Mutational analysis of a minibinder against a Roadblock/LAMTOR2 domain protein

The starting design was a helical minibinder of 67 residues that could not be placed on its target with any confidence. That target was a Roadblock/LAMTOR2 domain-containing protein from Bradymonadales, possibly represented here by a single domain.

Target sequence: MTVLEMSNERRRSRSKQAIQAIMLQLEHIYSREKLRNFTLGDSRGLVIASAGEQFESDALAAYAPLLARCVDRQCRQSILANVDNFVPGVDERSLHVRTFEIDGEELYLSLVGQPGVYQHVGLYRAITGVRRIFRQSALAA

Starting binder sequence: MSESLKELLERFGESDDPEVRREARRAYRLFRRAARLAFRDPEKSNELMREVKEVLRRQLEKEGEEQ

Predicted complex (target, then binder):
Amino acid sequence: MTVLEMSNERRRSRSKQAIQAIMLQLEHIYSREKLRNFTLGDSRGLVIASAGEQFESDALAAYAPLLARCVDRQCRQSILANVDNFVPGVDERSLHVRTFEIDGEELYLSLVGQPGVYQHVGLYRAITGVRRIFRQSALAA
Amino acid sequence: MSESLKELLERFGESDDPEVRREARRAYRLFRRAARLAFRDPEKSNELMREVKEVLRRQLEKEGEEQ
């Protein structure tokens, strides 16, 4: 086994460990912050890990790349109208999408708060905590 | 409040009327496919969603006539 092959094997192991750490943290934050949904998706729009209703997670993962690529409010509102078909009641105040990169792959974290509740402090704390875990997992792994 | 598209598809998918049940279950498969295609093929995704909504519109109309 070459040095390159050993390096690739360690990289794959670190990615798996990072995803497992994120899965545990998603469940923790979802429960603690009483979120509606918390979904990590890949660049193909597929769910990697989630907490909350699975059908909604599937839709959130599929729309996350589109939401992340919107350049203005009008684009974002148009996409949110489509998301509403699958995840009723979401809007700019309740749905947040963040993009991350692990081992060259773009990942998308979607966070949905409860309808009609201003949870912006709790949501920002959740996003900040997840970003720290991504950074720590990528560095440590 | 009003039922979501998913709730309607599930409810009609358990209808005692076999034609209603069959049509709703097919529409549910289209609904799931539309969600998965949102990024890769948004035009097809929108087309599927229009079909799903049309199925539900007809089934709700029929339900209202029976009540």

All structures and binding changes described here came from a model's predictions, and none was measured. Each mutant was made from the best design up to that point, the incumbent, and compared with it.

(1) The first mutant combined F31M in the binder's second helix with L60A in its third; without a reliable pose, neither original residue had known partners. The pair was predicted to improve binding, and the mutant became the incumbent. M31 lay against the target's F55 and F86, whereas A60 made no consistent contact. Flexible methionine may have fitted these aromatic rings well, but the contributions of the two mutations could not be separated.

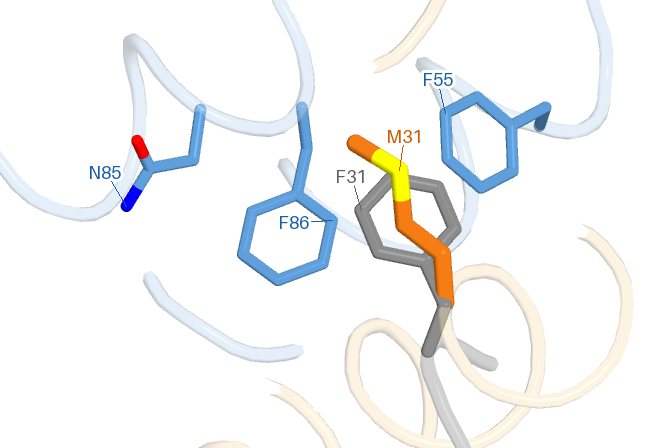
F31M beside the target's F55, N85 and F86, with the old side chain in gray, the new one in orange and target residues in blue. Throughout, dashed lines are the polar contacts of just the one model drawn; a bond that most other predictions lack is treated as absent in the text.

(2) A35K changed a second-helix alanine that touched the target's A59 and F86, and F39W changed a loop phenylalanine resting on its R44, A62, P65, L66 and R69. Together they were expected to reduce affinity, and both were dropped. K35 added contact with F55 and a salt bridge to D58, while W39 hydrogen-bonded to the S43 backbone but left A62. The binder's R32, A34 and R36 lost packing, suggesting that one or both larger side chains had displaced their neighbors.

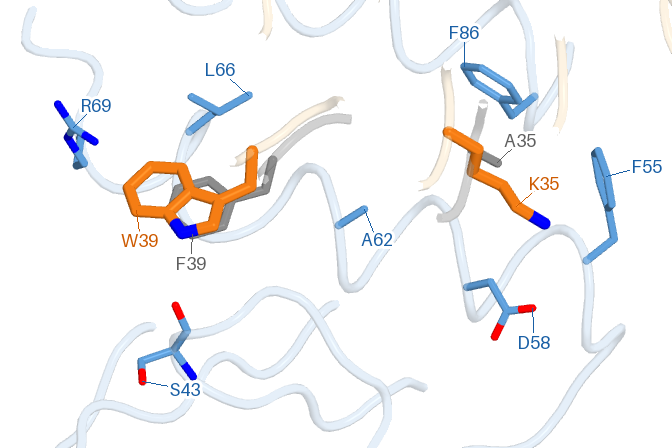
A35K and F39W with the target's S43, F55, D58, A62, L66, R69 and F86.

(3) R36N replaced a second-helix arginine salt-bridged to the target's D58, while M49I replaced a third-helix methionine lying on its N85 and F86. Binding was predicted to be impaired, so the incumbent stood. The mutant had no dependable pose. Either the loss of the charge pair or the shorter, branched side chain at 49 could have been responsible.

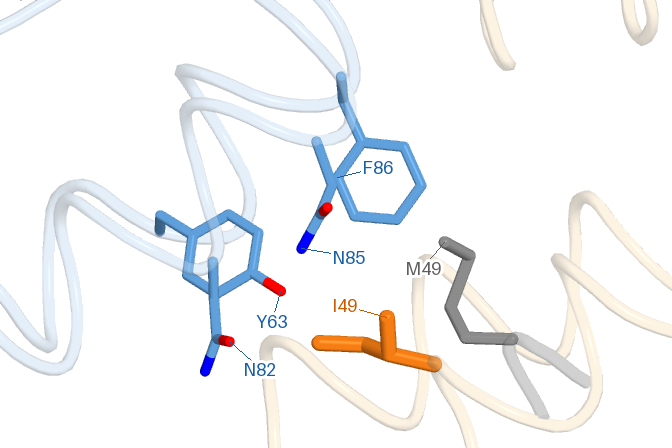
M49I with the target's Y63, N82, N85 and F86.

(4) A35L enlarged the alanine facing the target's A59 and F86. This single mutation was expected to enhance affinity greatly and was carried forward. Leucine kept both partners and extended to D58 and Y63. Elsewhere, the binder's Y28 met F55, its R32 formed a salt bridge with D58, and its K53 hydrogen-bonded to N85, although A34 and R36 lost packing. Leucine probably filled a largely hydrophobic space that alanine had left open, without bringing a charge into it.

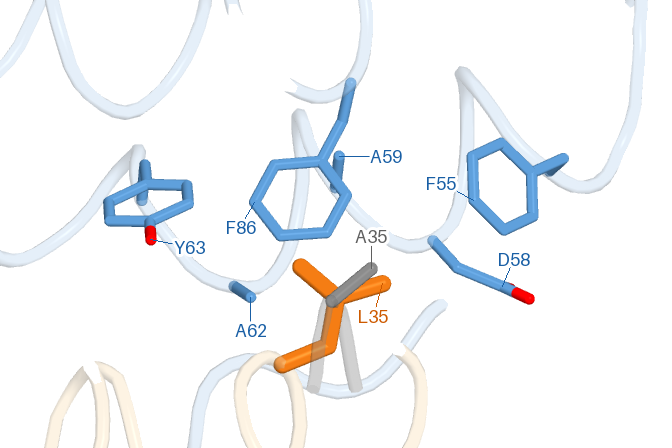
A35L among the target's F55, D58, A59, A62, Y63 and F86.

(5) M49H put histidine in place of the methionine contacting the target's N85 and F86. The prediction was a severe impairment of binding, and the mutation was discarded. No reliable pose remained. A rigid, polar ring was presumably a poor substitute for a nonpolar chain able to bend around F86.

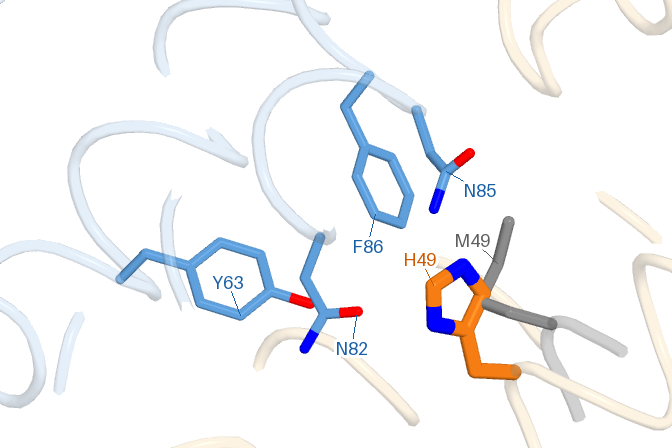
M49H with the target's Y63, N82, N85 and F86.

(6) F39I altered the binder's loop residue, which by then rested on the target's P65, L66 and R69. Predicted binding improved, making this mutant the new incumbent. Isoleucine retained P65 and L66 and exchanged R69 for R44. In the first helix, the binder's K6 gained a salt bridge to E56 and packing against P88, while its R32 left F55 and its K53 lost the hydrogen bond to N85. A compact hydrophobic side chain may have let the whole binder settle more favorably.

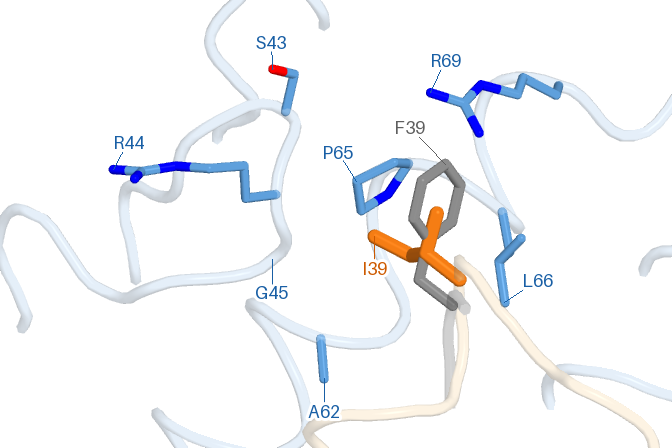
F39I near the target's R44, A62, P65, L66 and R69.

(7) L9I exchanged a first-helix leucine that only grazed the target's F55. Expected affinity was essentially unchanged, and leucine was retained. I9 had no persistent partner, and the binder's K6 lost its contacts with E56 and P88. Position 9 seemed too peripheral for this conservative exchange to matter.

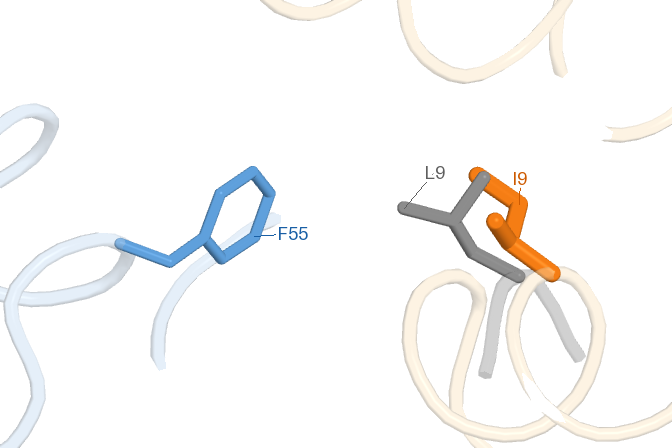
L9I beside the target's F55.

(8) M31I substituted the methionine lying against the target's F55 and F86. It was predicted to leave binding about the same and was not adopted. Isoleucine touched only F86, and the binder's K6 again lost E56 and P88. However, the binder's L5 moved onto both phenylalanines and its K53 hydrogen-bonded to N85, which may have compensated.

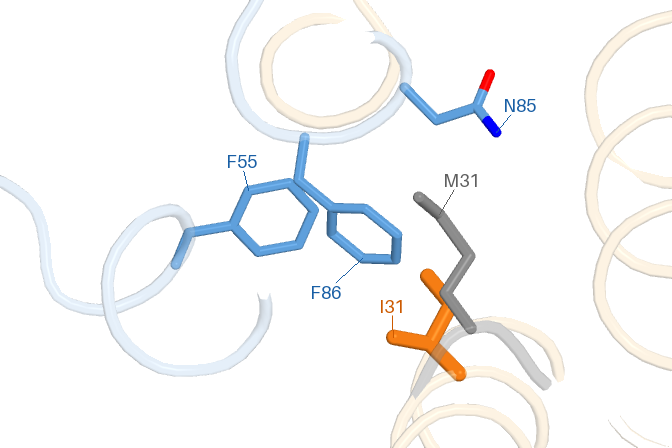
M31I with the target's F55, N85 and F86.

(9) L35Y and M49W introduced aromatic side chains at two binder positions. L35 had touched the target's D58, A59, A62, Y63 and F86, and M49 its N85 and F86. A large reduction in affinity was expected, and neither mutation was kept. The mutant could not be confidently placed. Crowding around F86 was a plausible cause, although it could not be assigned to either ring.

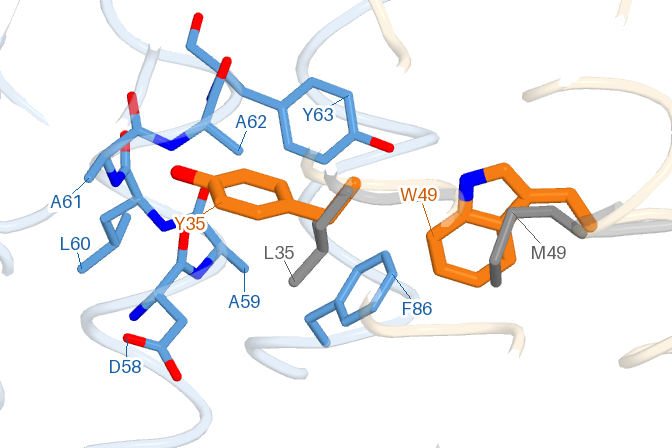
L35Y and M49W, laid onto the earlier design's pose, with the target's D58, A59, A62, Y63 and F86.

(10) K6D was paired with A60I. The binder's K6 had formed salt bridges with the target's E53 and E56 and packed against F55, E56 and P88, whereas A60 had no regular partner. The pair was predicted to impair binding severely and was rejected. The pose shifted, and D6 lay against F55 and the like-charged E53, with both salt bridges gone. I60 still made no steady contact, so charge reversal was the likelier cause, though it was not isolated here.

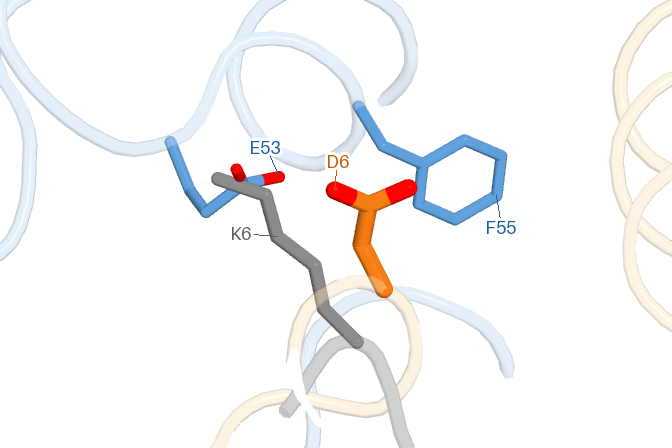
K6D with the target's E53 and F55, the old binder laid onto the new pose.

(11) S45I changed a third-helix serine that made only marginal contact with the target's Y63. Expected affinity fell sharply, leaving the incumbent in place. No trustworthy pose was obtained. The serine's faint contact did not explain so large an effect, but there may have been no room for a branched side chain.

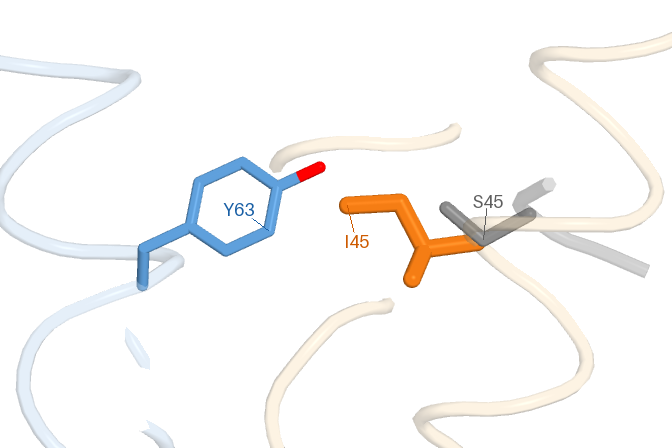
S45I beside the target's Y63.

(12) K53H replaced a lysine in the binder's third helix that just brushed the target's N85. The mutation was predicted to impair binding and was set aside. Histidine did form a hydrogen bond with N85, while the binder's K6 lost its packing on E56. These small changes offered no clear explanation, but the added hydrogen bond evidently did not ensure a better design.

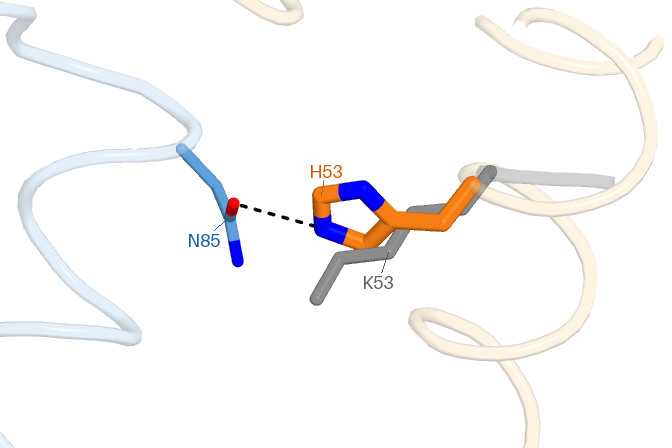
K53H beside the target's N85.

(13) N46P placed proline in the third helix, where asparagine had lightly touched the target's N82. Affinity was expected to decline, and asparagine stayed. Proline touched N82 just as lightly. The binder's K53 gained a hydrogen bond to N85, but its S4 lost P88 and its K6 lost E56. Lacking a backbone hydrogen-bond donor, proline may have disturbed the helix and thereby the seating of the binder.

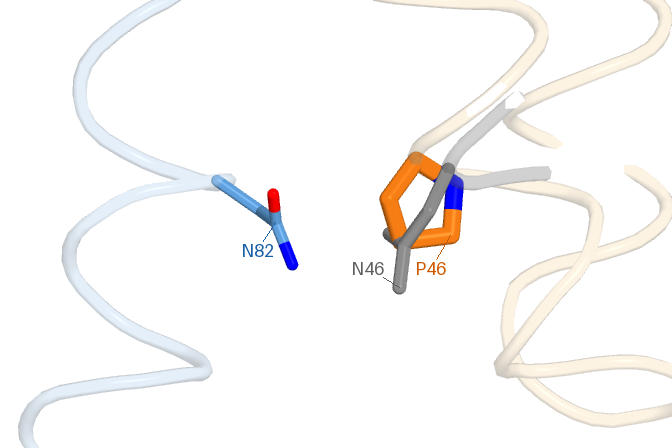
N46P beside the target's N82.

(14) A38P changed a second-helix alanine resting on the target's Y63, and K53L changed the binder lysine at the edge of the target's N85. This combination was predicted to impair binding greatly and went no further. Both new residues kept the old contacts. The binder's L5 gained a backbone hydrogen bond with N85 and its L35 reached F55, but its K6 lost both salt bridges. Helix distortion by proline was a reasonable suspect, although K53L could also have contributed.

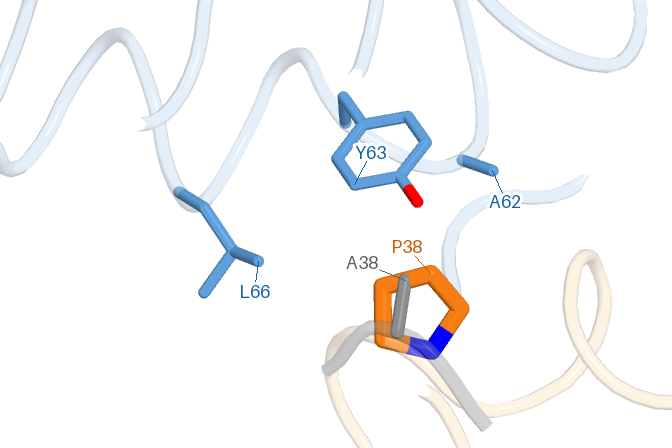
A38P with the target's A62, Y63 and L66.

(15) K6R substituted the first-helix lysine that bridged the target's E53 and E56 and lay against F55 and P88. No appreciable change in affinity was expected, so lysine remained. Arginine preserved both salt bridges and the contacts with F55 and P88. It no longer packed on E56, but reached F86 and hydrogen-bonded to its backbone. Either long, positively charged side chain apparently met the needs of this site.

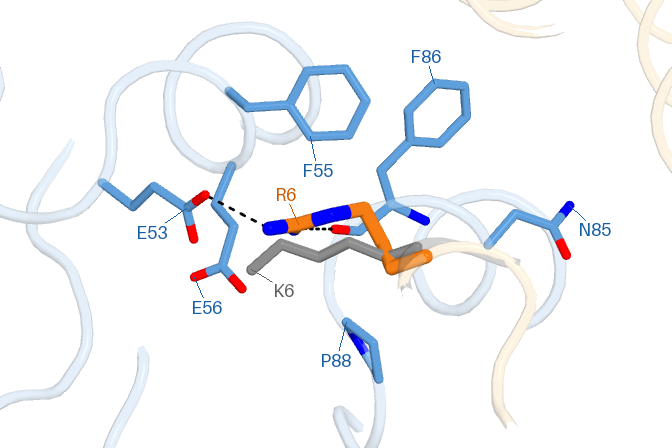
K6R with the target's E53, F55, E56, N85, F86 and P88.

(16) K6E, made alone, replaced the same lysine between the target's E53 and E56. Predicted binding was drastically impaired, and the incumbent was kept. Like aspartate, glutamate lay against F55 and close to the negative charge of E53, with neither salt bridge surviving; the binder's S4 also left P88. Together with the neutral outcome for arginine, this pointed to the sign of the charge as the deciding property at position 6.

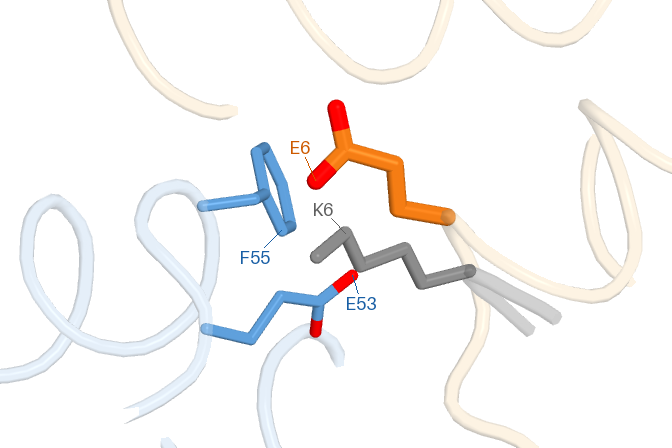
K6E with the target's E53 and F55, the old binder laid onto the new pose.

(17) E10R reversed the charge of a first-helix glutamate close to the target's E53. The mutant was predicted to bind about as well as the incumbent and did not replace it. Arginine removed the like-charge pairing but found no steady partner. Position 10 was probably exposed enough to solvent that the original repulsion had cost little.

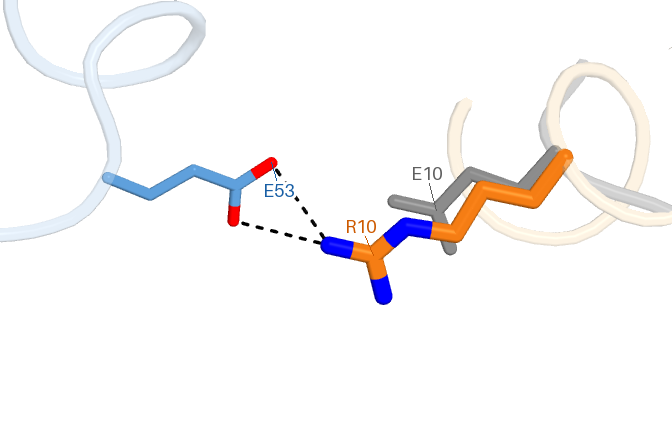
E10R beside the target's E53.

The best design overall was mutant 6, carrying F31M, A35L, F39I and L60A. It had a confidently modelled interface and was expected to have much higher affinity than the starting design.

Final binder sequence: MSESLKELLERFGESDDPEVRREARRAYRLMRRALRLAIRDPEKSNELMREVKEVLRRQAEKEGEEQ

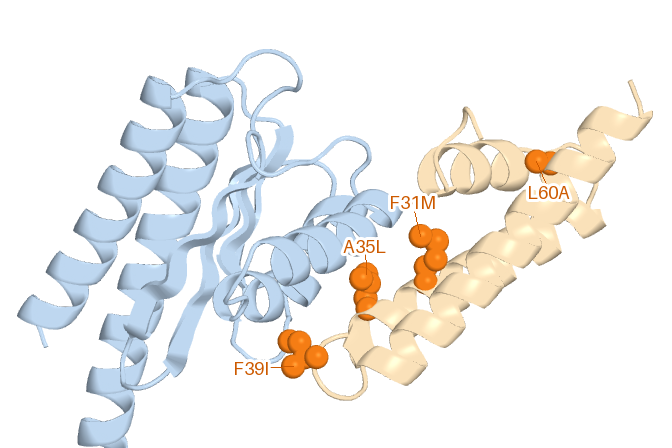
The final complex, with the target in pale blue, the binder in pale orange and the side chains that differ from the start as orange spheres.

The predictions favored a hydrophobic center built around the target's F55, A59, Y63 and F86. Leucine at binder position 35 gave the clearest single gain. It was supported by methionine or isoleucine at 31 and by methionine at 49, where every mutant carrying a replacement lost its pose. Isoleucine was preferred to phenylalanine at 39, against the target's R44, P65 and L66. The binder's Y28 and A38 completed the packing on F55 and Y63, respectively.

At the edge of this surface, the predictions favored lysine or arginine at binder position 6, facing the target's E53 and E56, and the best design also paired its R32 with the target's D58. They disfavored an acidic residue at 6, histidine at 49 or 53, isoleucine in place of the small S45, and proline at 46. Proline at 38 and larger aromatics at 35, 39 and 49 also appeared in poorer mutants, though only alongside other mutations. Overall, the modelled target preferred medium-sized nonpolar side chains at the center and a positive charge at its acidic edge, while extra polar contacts alone did not reliably improve predicted binding.